Side-chain substitutions in a minibinder against sigma-70 region 2

A helical protein surface that mixes hydrocarbon, aromatic and charged side chains poses a problem of balance. A binder must cover nonpolar groups without crowding them, while compensating any polar group that it deprives of water. The target here, sigma-70 region 2 from Leptospira ellinghausenii, presented such a surface to a helical minibinder of 65 residues.

Target sequence: MYSALLLLESSSLIHLNRIYAIYKAYGNEEALRELGMLDFPKSCYYFSLLGELYSKLDPMKSKEYYTQAISYVTSPHEINSIQNRMKKLL

Starting binder sequence: MTFEEAMRLIERWRRRVRREITDPRARALKLENLDSAEIVLRAIEARGEEDDYSIAMNWWKPLMA

A model of the two together, with the target as the first chain:
Amino acid sequence: MYSALLLLESSSLIHLNRIYAIYKAYGNEEALRELGMLDFPKSCYYFSLLGELYSKLDPMKSKEYYTQAISYVTSPHEINSIQNRMKKLL
Amino acid sequence: MTFEEAMRLIERWRRRVRREITDPRARALKLENLDSAEIVLRAIEARGEEDDYSIAMNWWKPLMA
């Protein structure tokens, strides 16, 4: 018995990291548009991406999103990664 | 992690994808996704950012776990 949720998470990671690449290549506006085209499950990865997209645009909102990401963390490695990203906020 | 180390990691992941994924459509999708990792590395390098390449590569680590 296979979980459809597990398959959706793998597909979500593919789309989320593609949107991260769009952000780095083309900026916030294009990445936010792409993010809005799909209905993503709430996860530490989803909120971490929002944190990143707002990091220069609205650092306070970015911090709020990273804080939400921490509430979804399932491993210590993910906590470390998110905390490191939060430290780079001005 | 240096730019060269990150590029070598992406190539290691590409080799694994080519070797282990037999369905051509699934393989192509994952290889295209790894191409986006390279785009990020080159964007970081081009801007002269002092970002940690390892932090950027963490976006692909769960997919390749």

All structures and effects on binding described here were computed, and none was measured. In each round, substitutions were made in the running best, initially the starting binder, and the variant was compared with it.

1. E49D+D51K made the design far less likely to bind, by the model. Binder E49, in a loop, and D51, in helix 3, had both formed salt bridges with target K24, and the variant could not be placed reliably on the target. Shortening one acid and reversing the charge of the other probably spoiled the negative surroundings of this lysine. The starting design was kept.

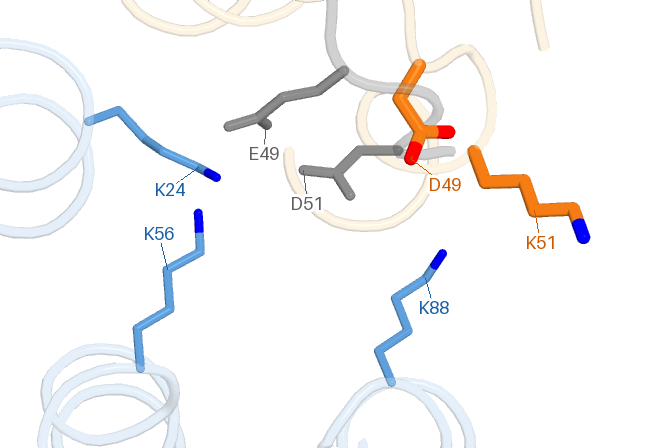
E49D+D51K overlaid on the earlier pose near target K24, K56 and K88, with old side chains in gray, new ones in orange and target residues in blue. These views use one predicted model apiece and draw its polar contacts as dashes; some don't hold up in repeat predictions, and the text doesn't count them.

2. With S36N+A56G, predicted binding became much less likely, and the pair was discarded. Binder S36 in helix 2 had only grazed target N17, R18 and A21, as A56 in helix 3 had grazed target Y20. No dependable complex emerged. Such light contacts explained little, although glycine may have destabilized helix 3.

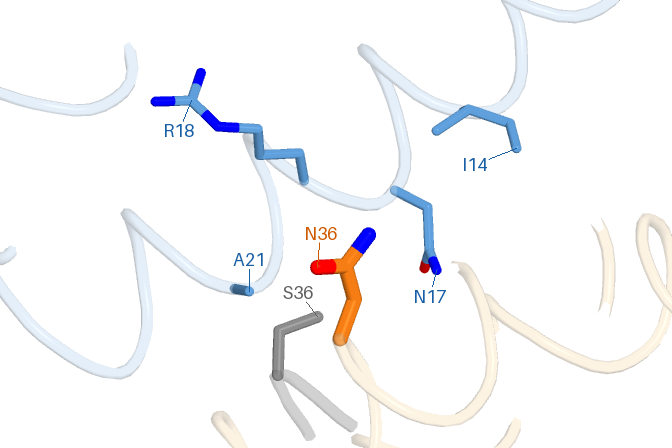
S36N beside target I14, N17, R18 and A21.

3. W60A alone left the binder far less likely to bind in the model and was not retained. The helix 3 tryptophan had rested against target N17 and Y20, and without it the binding arrangement was uncertain. In this design, the broad indole ring apparently supplied packing that a methyl group could not replace.

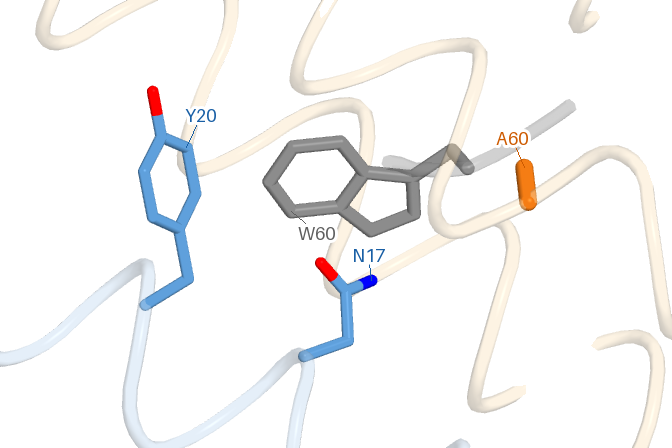
W60A with target N17 and Y20.

4. The model judged A46R less likely to bind, so the starting design remained the running best. Neither alanine nor arginine at this helix 2 position made lasting contact with the target, and the contacts therefore did not explain the decline.

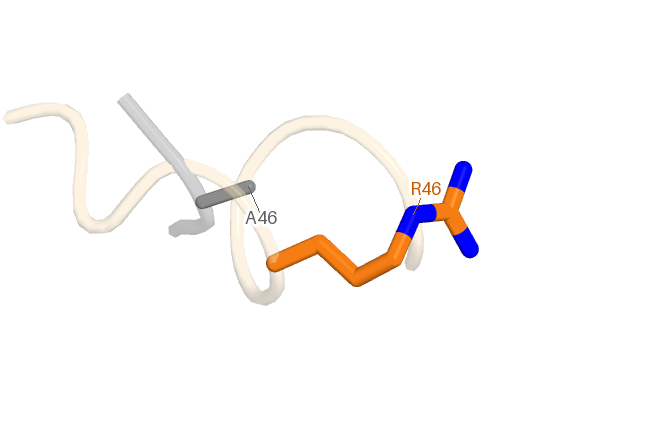
A46R, with no target residue near enough to be drawn.

5. V40A+W59F was far more likely to bind, by the model, and became the running best. In helix 2, A40 kept the valine's contacts with target Y20, A21 and K24. In helix 3, F59 still lay against target Y20, S48 and L49, but exchanged R85 for E52 and added a backbone hydrogen bond to N17. The salt bridge to target K24 passed from binder D51 to D52, while binder I55 met target E52 and binder A56 settled against target Y20. Smaller side chains may have let the helices seat more closely, though neither substitution was tested alone.

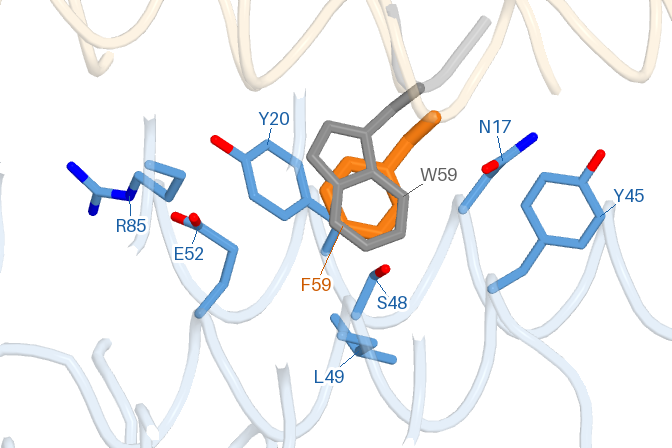
W59F among target N17, Y20, Y45, S48, L49, E52 and R85.

6. N33W+P62M sharply reduced the computed likelihood of binding and was dropped. Binder N33 in helix 2 had touched target I14 and hydrogen-bonded to its backbone and to target N17, while P62 in helix 3 had leaned on target Y45. The variant found no well-defined position. Replacing a compact amide with a bulky ring was one plausible cause, and altering the helix at the proline was another.

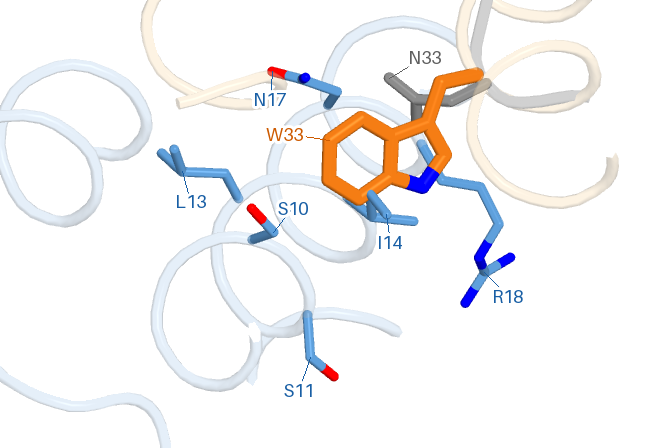
N33W superimposed on the earlier pose, near target L13, I14, N17 and R18.

7. After E11R+L63R+M64A, the design was much less likely to bind according to the model, and the running best stood. Of these binder residues, only L63 in helix 3 had held a steady contact, against target I14, whereas E11 in helix 1 and M64 in helix 3 had none. No convincing complex was obtained. A charged arginine would be expected to suit that hydrocarbon neighbor poorly, but the other substitutions may have contributed.

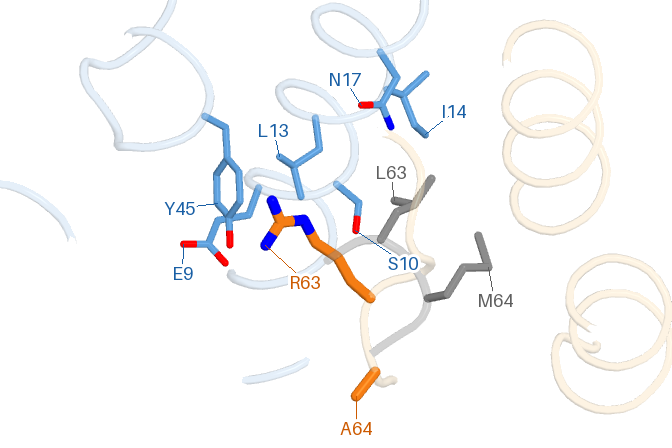
L63R+M64A laid over the earlier pose, near target S10, L13, I14 and Y45.

8. S54E left the design about as likely to bind as before, by the model, and was not adopted. This helix 3 position had no persistent target partner as either serine or glutamate, consistent with its tolerance of an added charge.

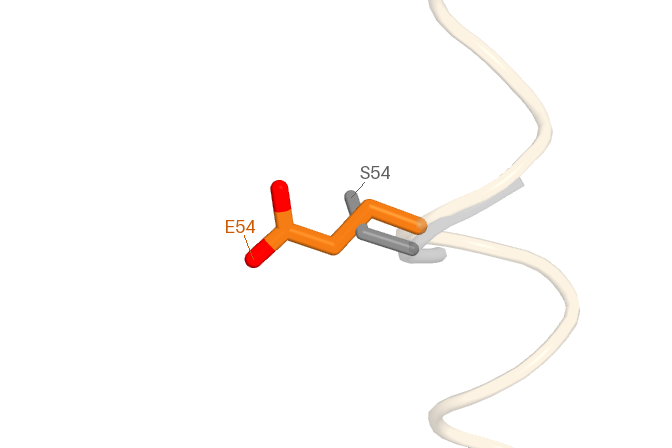
S54E, with no target residue within drawing distance.

9. For D51S+A56I, the model found binding far less likely, and both were set aside. In helix 3, binder D51 had only brushed target K88, whereas A56 had sat against target Y20. The variant could not be positioned with confidence. A branched isoleucine may have crowded the tyrosine. Together with round 2, this suggested that alanine was a good fit, although both tests included a second substitution.

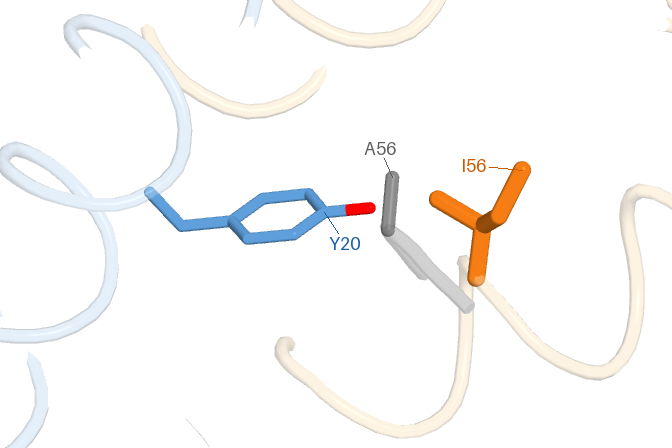
A56I next to target Y20.

10. S36K was rejected as far less likely to bind in the prediction. The helix 2 serine had made glancing contact with target N17, R18 and A21, and the lysine variant had no reliable bound arrangement. Repulsion between the new positive charge and target R18 was a reasonable explanation.

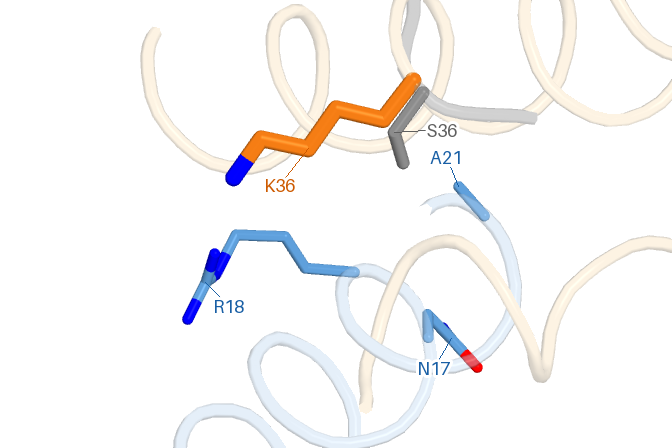
S36K overlaid on the earlier pose beside target N17, R18 and A21.

11. S36Y made the design more likely to bind, by the model, and was carried forward. Where serine had scarcely reached the target, tyrosine lay against its R18 and A21. Binder R47 also gained a hydrogen bond to the backbone of target A25. The neutral aromatic ring probably filled available space, offering a flat face suited to both arginine and alanine.

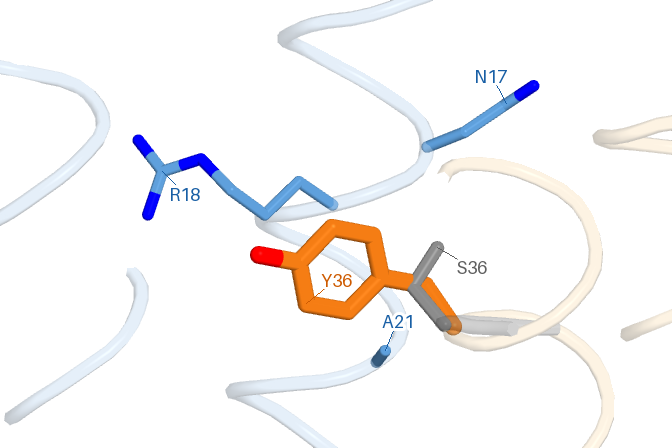
S36Y with target N17, R18 and A21.

12. Y36R made modelled binding much less likely, so the tyrosine stayed. The substitution removed the ring that had covered target R18 and A21, and no trustworthy placement remained. Arginine thus behaved like lysine, supporting the inference that length alone was insufficient and that positive charge was unwelcome beside target R18.

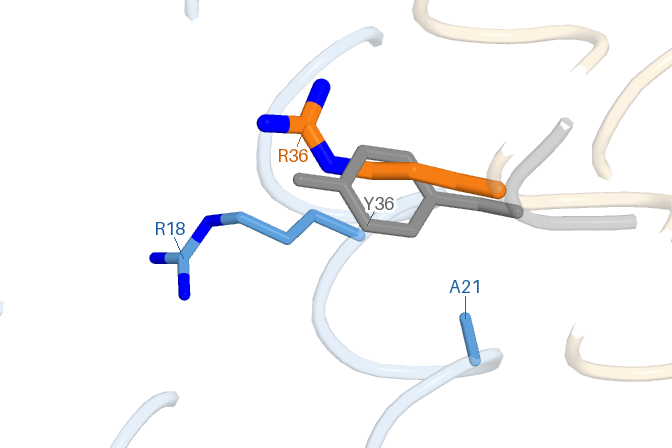
Y36R facing target R18 and A21.

13. The I55Q+F59L variant was far less likely to bind, by the model, and was not kept. In helix 3, Q55 retained contact with target R85 and replaced the isoleucine's packing against target E52 with a hydrogen bond. Binder L59 held on to target N17 and Y20 but lost the phenylalanine's contacts with S48, L49 and E52. Binder L63 reached target L13, yet binder N33 lost its hydrogen bond to target N17, and binder A40 parted from target K24. Leucine may have underfilled the ring's space, although the glutamine could have shared responsibility.

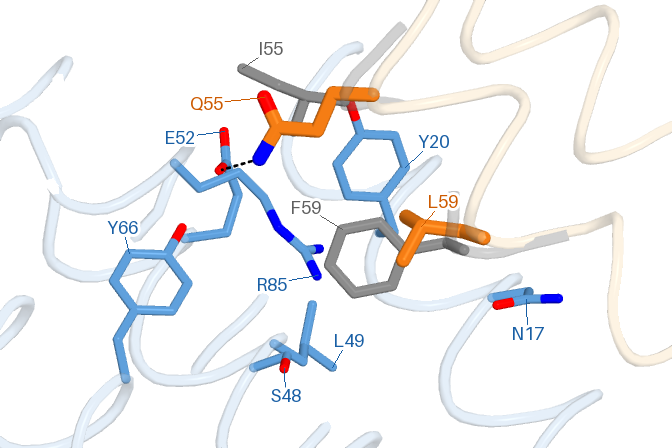
I55Q+F59L among target N17, Y20, S48, L49, E52 and R85.

14. With I39V, the predicted likelihood of binding was essentially unchanged, and the running best kept its isoleucine. Both side chains only skimmed target A25 from helix 2, so the deleted methyl group seemed to have contributed little.

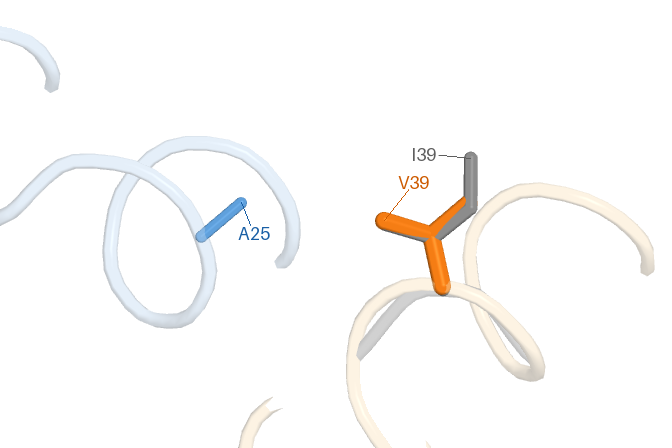
I39V near target A25.

15. N33F+R47Q+P62F gave a design that the model found far less likely to bind, and it was abandoned. Binder F33 contacted target L13, I14 and N17 and made a backbone hydrogen bond to N17, but lacked the asparagine's bond to the I14 backbone. In helix 2, Q47 bonded to the backbone of target K24 and no longer to A25. Binder F62 added target C44 and E78 to the proline's contact with Y45. Elsewhere, binder R25, L29 and E32 reached target L7, S10 and I14, respectively, while binder Y36, E49 and I55 lost their interactions with target A21, K24 and E52. The added packing apparently did not compensate for what was displaced.

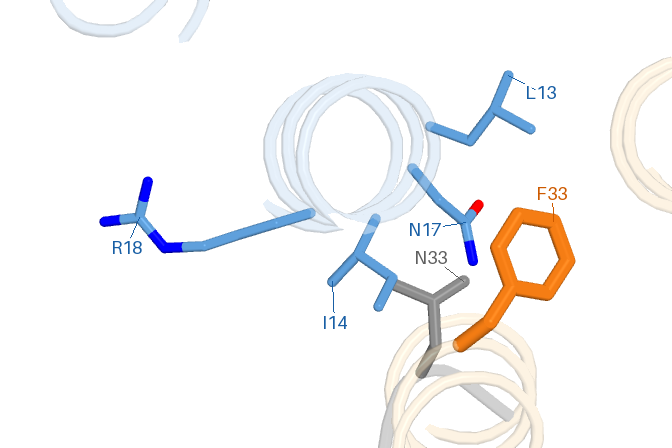
N33F beside target L13, I14, N17 and R18.

16. Binding was computed to be much less likely with R47G+E49M+F59M, which left the running best in place. Binder R47 had hydrogen-bonded to the backbone of target K24 and A25, and binder E49 had paired with target K24 and K56. The ring of binder F59 had lain among target Y20, S48, L49 and E52. The variant yielded no credible complex, and the loss of the donor, the acid or the ring could each have mattered.

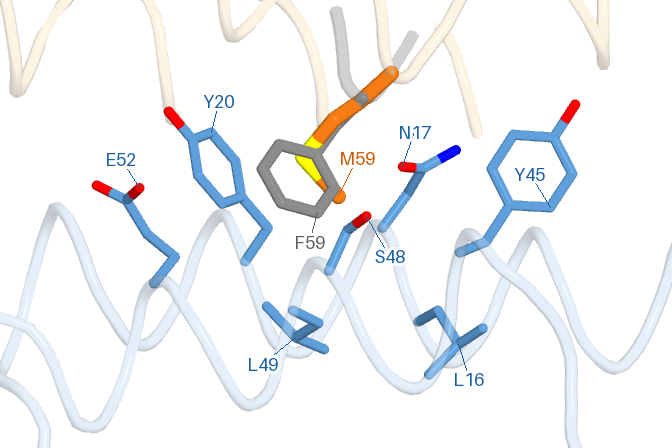
F59M among target N17, Y20, Y45, S48, L49 and E52.

17. I55V+N58F+W60A, all in helix 3, was more likely to bind, by the model, and became the running best. Binder N58 had hardly met target S81, whereas F58 nestled among target Y45, S48, S81 and I82. Binder V55 kept target E52 and R85 and added Y20. Binder A60 gave up the tryptophan's packing, retaining only a faint contact with target N17. In helix 2, E32 and Y36 gained contact with target I14, and N33 traded its bond to the I14 backbone for a backbone hydrogen bond to target N17. Binder Y36 and A40 drew away from target A21 and K24, respectively. The new ring may have offset the cost of W60A seen in round 3, but the surrounding design had also changed, and no substitution was isolated here.

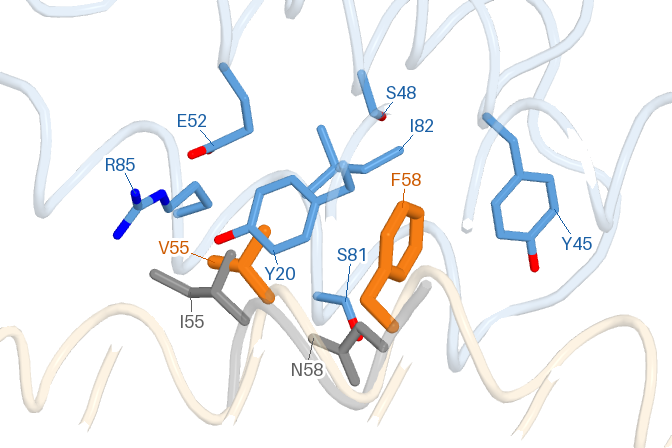
I55V+N58F with target Y20, Y45, S48, E52, S81, I82 and R85.

18. I44M left the design less likely to bind in the model and was not taken up. Both helix 2 side chains rested on target K24. Binder A40 regained contact with that lysine, but binder L29 and L63 lost their packing against target I14 and S10, and binder K61 lost a hydrogen bond to target H77. The longer methionine may have tilted the binder enough to loosen these distant contacts.

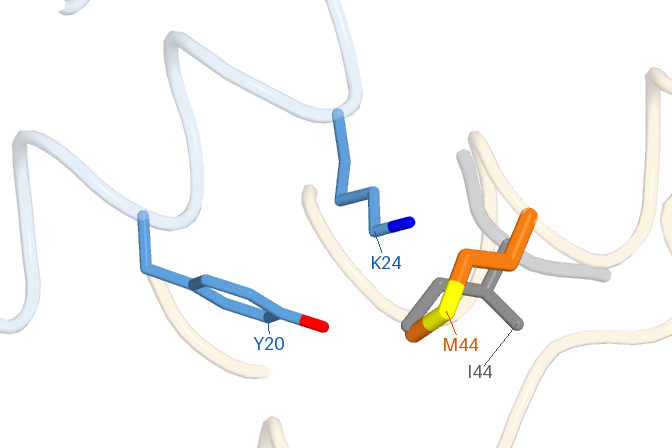
I44M beside target Y20 and K24.

The best design overall came from round 17 and carried S36Y+V40A+I55V+N58F+W59F+W60A. By the model, it was far more likely to bind than the starting design, and its interface was predicted with confidence.

Final binder sequence: MTFEEAMRLIERWRRRVRREITDPRARALKLENLDYAEIALRAIEARGEEDDYSVAMFFAKPLMA

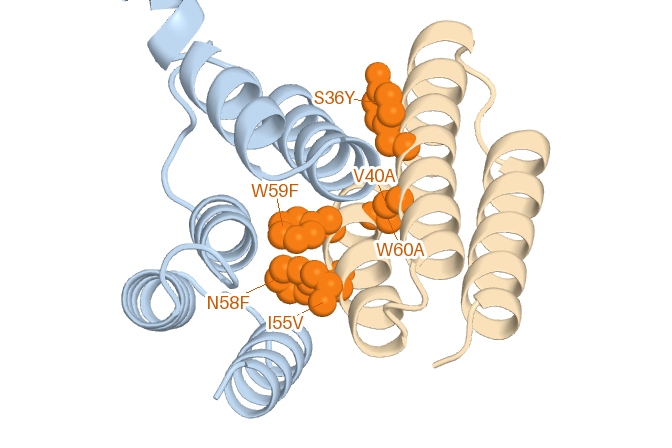
The whole final complex, with the target in pale blue, the binder in pale orange and side chains that differ from the start as orange spheres.

Taken together, the predictions favored an interface built on binder helices 2 and 3, with aromatic rings set among compact side chains. Tyrosine at binder position 36, against target I14 and R18, was the only gain traced to a single substitution. Phenylalanines at binder positions 58 and 59 covered the target surface around Y20, Y45, L49 and I82, while alanines at 40 and 56 and valine at 55 fitted around target Y20. These preferences rested on combined substitutions. So did the case for keeping the binder's N33 amide beside target N17, its P62 against target Y45 and its nonpolar L63 against target I14.

Around this core, the predictions favored acids at binder positions 49, 51 and 52, facing target K24, K56, R85 and K88. They also favored keeping binder R47 as a donor to the target backbone and binder I44 against target K24. They argued most directly against positive charge at binder position 36, and less directly against bulky rings at 33, nonaromatic residues at 59, glycine or isoleucine at 56, and erosion of the acidic patch. Removing binder W60 was costly in the starting design and was accommodated in one with aromatic packing at position 58, so the predicted value of a side chain appeared to depend on the interface around it.